# Editing an antibody Fv against a Xanthocytophaga Immunity 53 family protein

Target, the Immunity 53 family protein: MNVLKWLEDWYANECNGDWEHGFGIKIETLDNPVWNVTIDLEETALEDVVIPYQYFEKQEGDFYGFKIENKQYNAFGDPSKLEFLLLNFQKIVEDTIRGPEM

Starting Fv: VH: EVKLVESGGGLVQPGGSLKLSCAASGISISSITLSWVRQTPEKRLEWVAYIYYTSDDTYYPDTVKGRFTISRDNAKNSLYLQMSSLRSEDTAMYYCARVKFVRRGRLLLIVWGAGTTVTVSS VL: DIQMTQSPSSLSASLGGKVTITCKASQDISKYLAWYQHKPGKGPRLLIQYTSKLSPDIPSRFTGSGSGRDYSFSISNLEPEDIAIYYCLQYNSRYTFGGGTQLEIK

Modelled complex:
């Protein structure tokens, strides 16, 4: 599945007439250059999730890092990593909602 | 504003079949987890089915498993409940409801339609 | 399956008064308990989630508390609009509704 369509669906699913007025998704570039992804997790399935900062570098110029703390997903990566940072978020969400049979 | 409108209720004989519809507006149904819940004549509420937006996985309680099927048609922005082998105890007001994933992946019913009545009687 | 016992099944109270409804779970539900208001001709309305968290636009005169297996819901300063059936819902594991409480204002 296209991760952009998945992200649209996730955002729409979080919107309830209230959440979207205070929380959201930010995708931006920073100098030095990196993608920077910030996703608010208040009142979402991930509200209680804490993931300490993790950094990965395969080789020079091929890197990413992320964390979840303070009810926020924060991720960054080299210019080729936008799709990966979103796929990383998707995996965390899907692992969380795929819990025990309800 | 998200709005859910159920239809397709009516009178049916035991052993019969009926298909309920829920038309959604104000949101794409492909983006939300949906459920059917019923209220019996004794005013008890019972969960009947739900369908995940992420994987189309479906879940049912034992009371209806094998007889009821939840499905959706994204092109028509509609949710369905196909009921078969109907029994008198299936008589109820049937509600379509929006479900949200909340803390630790639990599912919470956050928006309900006004319901459609199913009566199973000979 | 988790069973929910809601008490009382009906109650009557005066305008401006306070009522309390209880729900007891057959096992620990870790505060995954919600309260709904249901009026004829409408769908149920979510009032409280996670034991005590009010939905947006719900007045603070609605309160919830509890832990483990034992939960309660109160309405203070009762108004005529509060006439309804109230239900608890455990959502820790699947769904189980309480049997409902019909509130009347005398």
């Amino acid at each position: 599945m296209n991760v952009l369509k998945w992200l649209e669906d996730w955002y729409a699913n979080e919107c309830n007439g209230d959440w979207e007025h205070g929380f959201g998704i930010k995708i931006e570039t920073l100098d030095n250059p990196v993608w920077n992804v910030t996703i608010d997790l208040e009142e979402t399935a991930l509200e209680d999730v804490v993931i300490p900062y993790q950094y990965f570098e395969k080789q020079e110029g091929d890197f990413y890092g992320f964390k979840i703390e303070n009810k926020q997903y924060n991720a960054f990566g080299d210019p080729s990593k936008l799709e990966f940072l979103l796929l990383n978020f998707q995996k965390i969400v899907e692992d969380t909602i795929r819990g025990p049979e309800m | 504003e998200v709005k859910l409108v159920e239809s397709g209720g009516g009178l049916v004989q035991p052993g019969g079949s009926l298909k309920l519809s829920c038309a959604a507006s104000g949101i794409s149904i492909s983006s939300i987890t949906l459920s059917w819940v019923r209220q019996t004549p004794e005013k008890r509420l019972e969960w009947v089915a739900y369908i995940y937006y992420t994987s189309d996985d479906t879940y049912y309680p034992d009371t209806v498993k094998g007889r009821f099927t939840i499905s959706r048609d994204n092109a028509k922005n509609s949710l369905y409940l196909q009921m078969s082998s109907l029994r008198s105890e299936d008589t109820a007001m049937y509600y379509c409801a929006r479900v949200k994933f909340v803390r630790r992946g639990r599912l919470l019913l956050i928006v309900w339609g006004a319901g459609t009545t199913v009566t199973v009687s000979s | 399956d988790i069973q929910m016992t809601q008490s009382p099944s009906s109650l009557s109270a005066s305008l401006g008064g306070k009522v309390t409804i209880t729900c007891k779970a057959s096992q620990d539900i870790s505060k995954y308990l919600a309260w709904y208001q249901h009026k004829p001709g409408k769908g149920p309305r979510l009032l409280i989630q996670y034991t005590s968290k009010l939905s947006p636009d719900i007045p603070s005169r609605f309160t919830g508390s509890g832990s483990g297996r034992d939960y309660s819901f109160s309405i203070s300063n009762l108004e005529p609009e509060d006439i309804a059936i109230y239900y608890c819902l455990q959502y820790n594991s699947r769904y189980t509704f309480g049997g409902g409480t019909q509130l009347e204002i005398k």

The site combines target helical residues Asp9, Asn13 and Glu14, an acidic loop from Glu43 to Asp48, and the tail from Ile97 to Met102. Heavy CDR-H3 reaches all three parts. Binder residues are labelled heavy or light and numbered sequentially along each chain. All structures here are computed, so read every change in binding as a prediction rather than a measurement.

Each mutant is built on the incumbent, the best design so far, and compared with it.

## Heavy S31M/R104F/I110L

Heavy Ser31 hydrogen-bonds to target Asp9, and heavy Ile110 grazes target Asn16. Heavy Arg104 makes a backbone hydrogen bond with target Ala45 and a salt bridge with target Asp48. Predicted binding is sharply reduced. No reliable complex emerges, and the three effects cannot be separated.

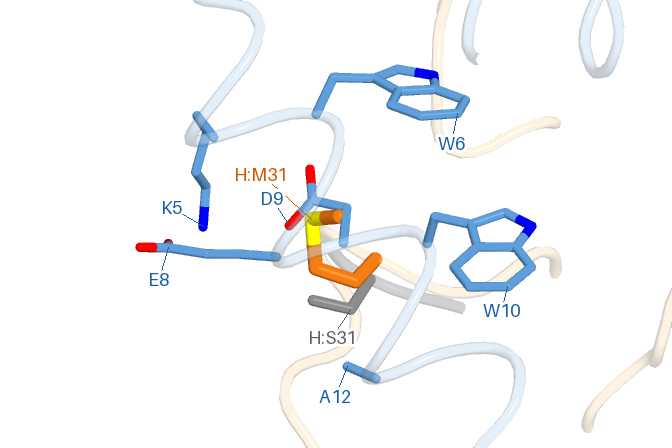
Heavy S31M is laid onto the earlier pose near target Asp9 and Ala12, with the old side chain gray, the new one orange and the target blue. Throughout, dashed lines are the polar contacts of just the one model drawn; the discussion ignores those that don't recur across predictions.

## Heavy Y59F/K100R/G105S

Heavy Tyr59 rests against target Met102, while heavy Lys100 pairs with target Glu14 and bonds to the target Glu43 backbone. Heavy Gly105 skims target Ala45, Thr96 and Ile97. The mutant ranks far worse. Its placement is uncertain, leaving no contacts to show which edit is responsible.

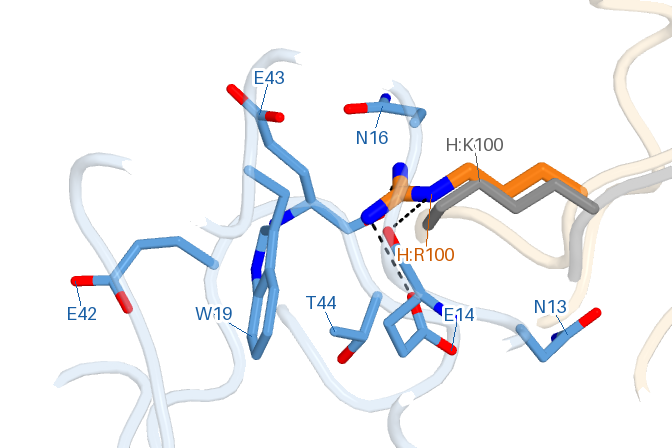
Heavy K100R is shown near target Glu14 and Glu43.

## Heavy F101Y

Heavy Phe101 lies against target Ile97. Predicted binding is essentially unchanged, and the incumbent stays. Tyrosine keeps that contact, suggesting that the ring does the work and the hydroxyl adds little.

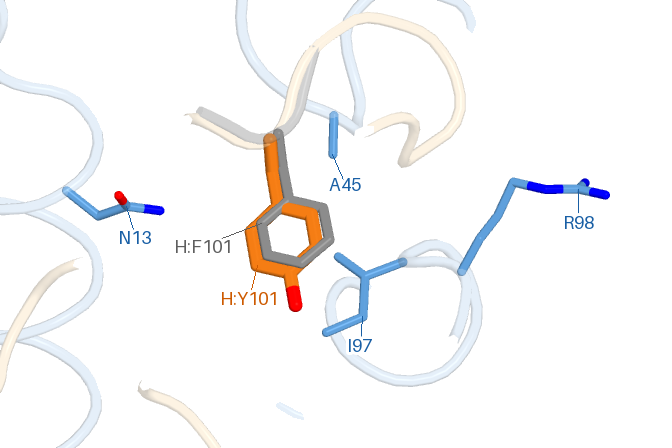
Heavy F101Y is shown with target Ile97 and Arg98.

## Heavy V102F

Heavy Val102 lightly contacts target Glu43, Thr44 and Ala45. The modelled interaction gets much weaker, with no dependable docking. There may be too little room for a phenyl ring beside the acidic loop.

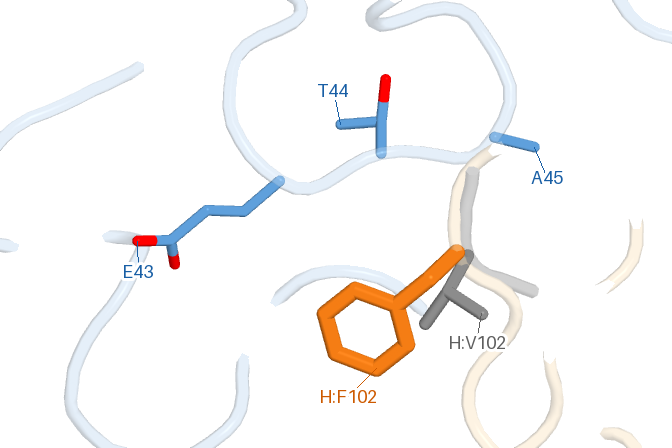
Heavy V102F appears beside target Glu43, Thr44 and Ala45.

## Heavy Y53I

In CDR-H2, heavy Tyr53 covers target Asp9 and Asn13. This mutant is a far poorer predicted binder. Isoleucine makes no consistent contact, probably because a shorter, branched side chain cannot reach the helix as the flat ring does.

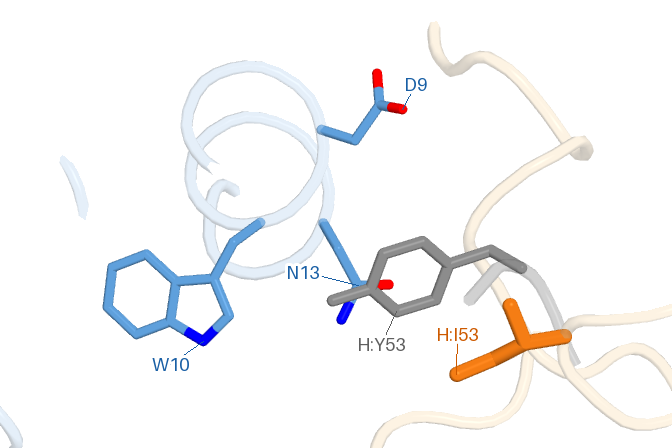
Heavy Y53I is drawn with target Asp9, Trp10 and Asn13.

## Heavy R104G

Heavy Arg104 holds target Asp48 through its charge and target Ala45 through its backbone. Predicted binding is improved, and this mutant becomes the incumbent.

Glycine gives up the salt bridge but keeps the backbone bond. Heavy Gly105 and Tyr52 both gain hydrogen bonds to the backbone of target Arg98, although some packing is lost elsewhere. Glycine's conformational freedom plausibly lets CDR-H3 settle against the tail, repaying the lost charge pair.

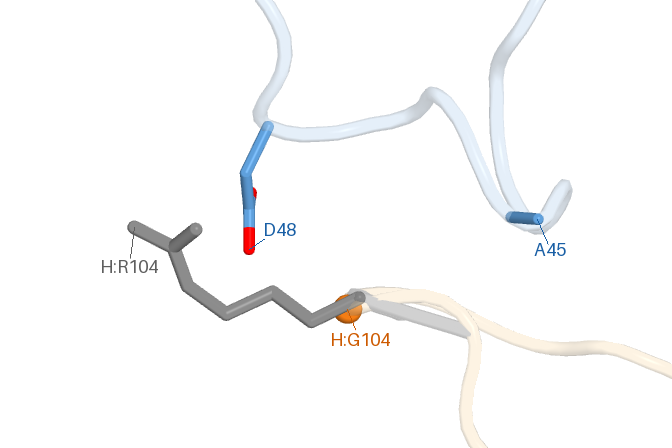
Heavy R104G is shown with target Ala45 and Asp48.

## Heavy S31V/F101K and light S93G

Heavy Ser31 bonds to target Asp9, heavy Phe101 contacts target Ile97, and light Ser93 bonds to the target Met102 backbone. Together the edits are predicted to impair binding severely.

Both serine bonds go, though heavy Val31 touches target Asp9 and Ala12 and bonds through its backbone to target Asn13. Heavy Lys101 meets target Ala45 and Ile97, and heavy Tyr52 loses its bonds to the tail. A charge against nonpolar residues could be costly, but that edit is not isolated.

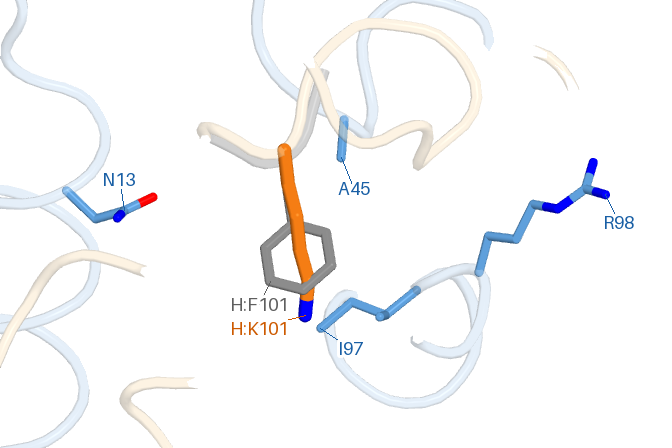
Heavy F101K appears near target Ala45 and Ile97.

## Heavy G105E

Heavy Gly105 now shares a backbone hydrogen bond with target Arg98. The mutant ranks far worse. Glutamate leans on target Ile97, and both that bond and the one from heavy Tyr52 to target Arg98 disappear. Adding a side chain seems to spoil the close approach to the tail.

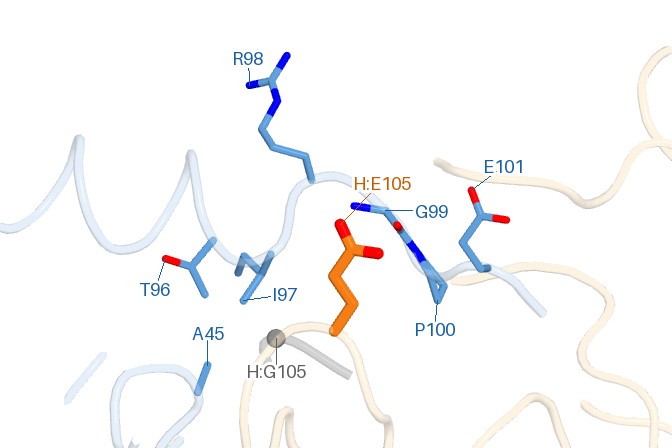
Heavy G105E is shown with target Ile97 and Arg98.

## Heavy S30K

Heavy Ser30, in CDR-H1, only brushes target Asp9. Predicted binding is about the same, so the edit is not kept. Lysine sits near the similarly charged target Lys5, heavy Tyr52 loses its tail hydrogen bonds, and heavy Arg103 gains packing against target Asp48. These shifts do not clearly explain the neutral result.

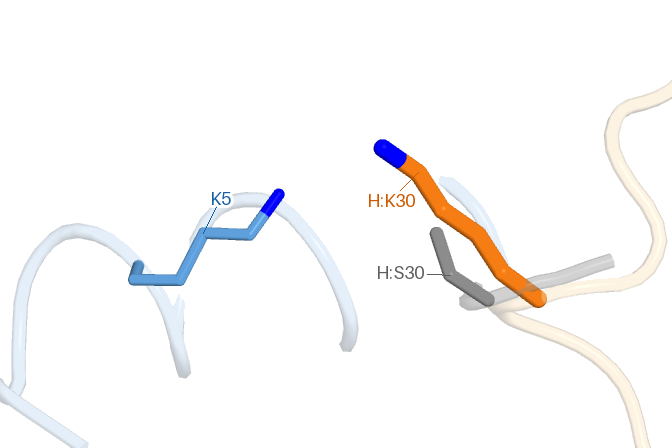
Heavy S30K is drawn beside target Lys5.

## Heavy Y53Q/R103V/R106W

Heavy Tyr53 sits on the target helix. Heavy Arg103 forms salt bridges with target Glu47 and Asp48, and heavy Arg106 lies against target Arg98 despite their like charges. The modelled interaction gets far weaker, and no trustworthy pose remains. Losing the ring or the salt bridges could each contribute, as could the bulky tryptophan.

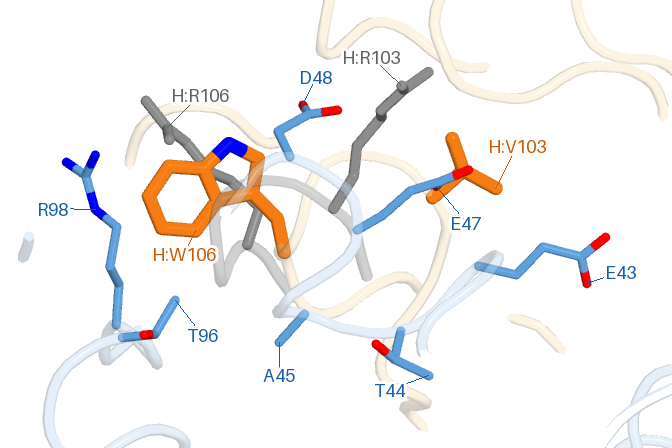
Heavy R103V/R106W is laid onto the earlier pose near target Glu47, Asp48 and Arg98.

## Heavy Y59W

In CDR-H2, heavy Tyr59 contacts target Pro100 and Glu101. The mutant is a better predicted binder and takes over as incumbent, retaining heavy R104G. Tryptophan keeps the same partners, while heavy Ser31 loses its bond to target Asp9. Proline rings pack well on aromatic faces, so the broader indole probably gives the tail a better platform.

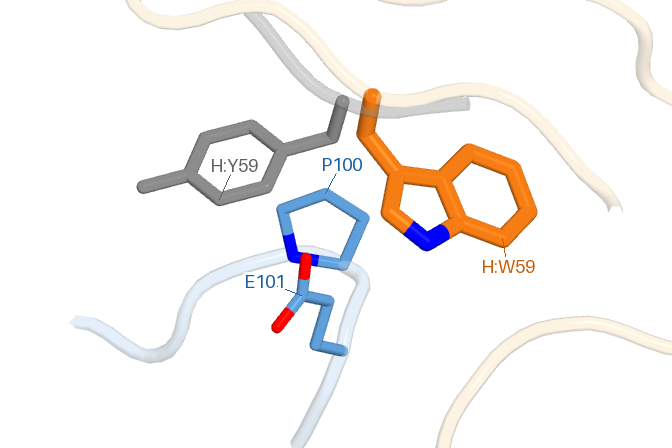
Heavy Y59W is shown with target Pro100 and Glu101.

## Heavy T54Q/V99T and light Y95F

Heavy Thr54 grazes target Met1, while heavy Val99 and light Tyr95 have no persistent target contact. The combination is predicted to improve binding, and all three edits carry forward.

Heavy Gln54 reaches target Trp6, while the other two still lack stable contact. Heavy Ser31 engages target Ala12 and Asn13, and heavy Phe101 adds target Arg98, but heavy Arg103 loses its salt bridge to target Glu47. Glutamine's longer reach may help, although indirect effects of the other edits cannot be excluded.

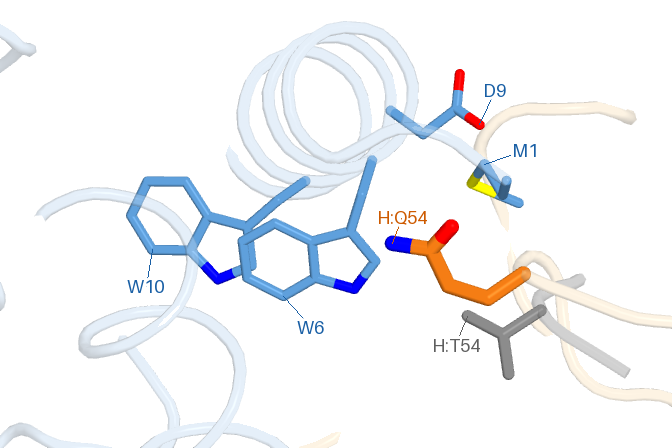
Heavy T54Q appears with target Met1 and Trp6.

## Heavy S31M/Y50G and light S93D

Heavy Ser31 contacts target Ala12 and Asn13, heavy Tyr50 supports target Pro100, and light Ser93 bonds to the target Met102 backbone. Predicted binding is reduced.

Heavy Met31 preserves serine's contacts, but heavy Gly50 and light Asp93 lose theirs, and heavy Gln54 leaves target Trp6. A looser hold on the tail is a likely cause, perhaps compounded by placing aspartate near its acidic end.

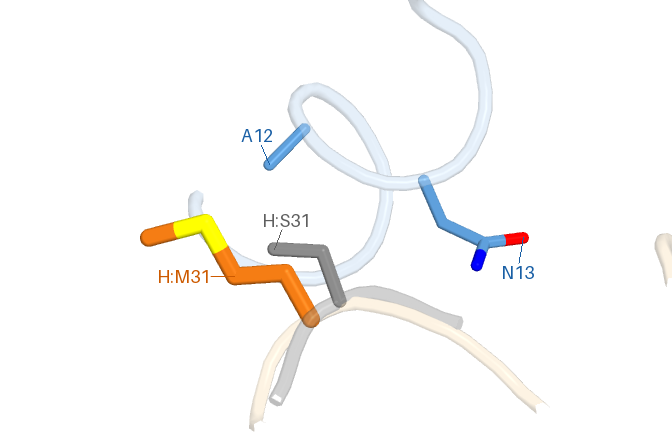
Heavy S31M is shown with target Ala12 and Asn13.

## Heavy G105R

Heavy Gly105 still bonds to the target Arg98 backbone. The edit is predicted to impair binding greatly. The complex cannot be placed reliably, so crowding and repulsion from target Arg98 remain conjectures.

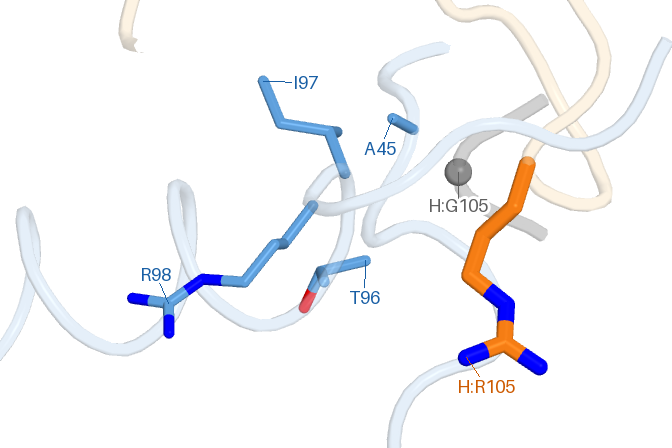
Heavy G105R is drawn near target Ile97 and Arg98.

## Heavy G105L

This edit puts an uncharged side chain on the same glycine, the backbone partner of target Arg98. The mutant ranks far worse. Leucine contacts target Ala45 and Thr96, but the backbone bond is lost, and heavy Phe101 parts from target Arg98 and Gly99. Since acidic, basic and nonpolar replacements all fare badly, size or backbone geometry is a likelier cause than charge.

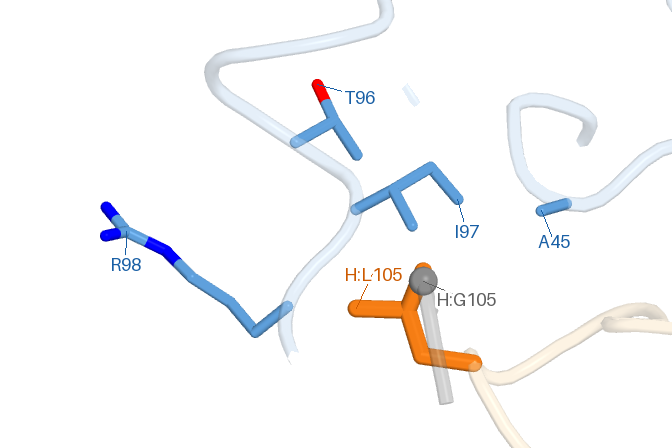
Heavy G105L appears with target Ala45, Thr96 and Arg98.

## The resulting design and what the predictions favor

The best design carries heavy T54Q/Y59W/V99T/R104G and light Y95F. It is a far better predicted binder than the start, with a confidently modelled interface.

Final Fv: VH: EVKLVESGGGLVQPGGSLKLSCAASGISISSITLSWVRQTPEKRLEWVAYIYYQSDDTWYPDTVKGRFTISRDNAKNSLYLQMSSLRSEDTAMYYCARTKFVRGGRLLLIVWGAGTTVTVSS VL: DIQMTQSPSSLSASLGGKVTITCKASQDISKYLAWYQHKPGKGPRLLIQYTSKLSPDIPSRFTGSGSGRDYSFSISNLEPEDIAIYYCLQYNSRFTFGGGTQLEIK

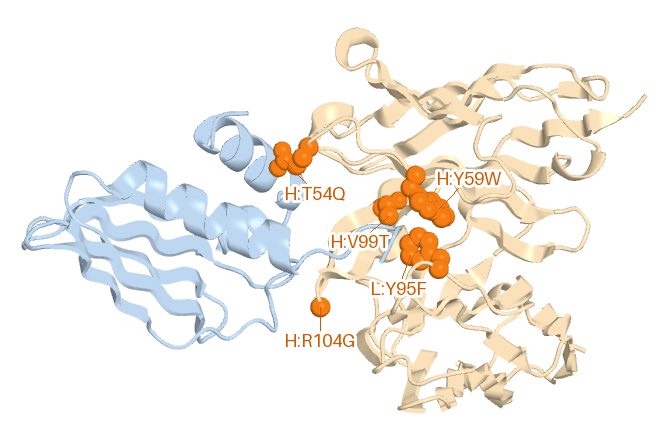
The final complex shows the target in pale blue and the binder in pale orange, with changed side chains as orange spheres.

The predictions favor a close backbone fit to the target's tail, with glycine at heavy 104 and 105. Aromatic side chains support that tail: heavy Trp47, Tyr50 and Trp59 meet target Pro100, while heavy Tyr52 and Phe101 meet target Ile97. Tyrosine serves about equally at heavy 101. Light Ser93 and Arg94 add hydrogen bonds to the tail's backbone.

On the helix, the predictions favor keeping heavy Tyr53, with heavy Gln54 supported only as part of a combination. Heavy Lys100 and Arg103 supply positive partners for target Glu14 and Asp48, though neither is tested alone.

The changes to avoid are a bulky ring at heavy 102, loss of the ring at heavy 53 and, most consistently, a side chain at heavy 105.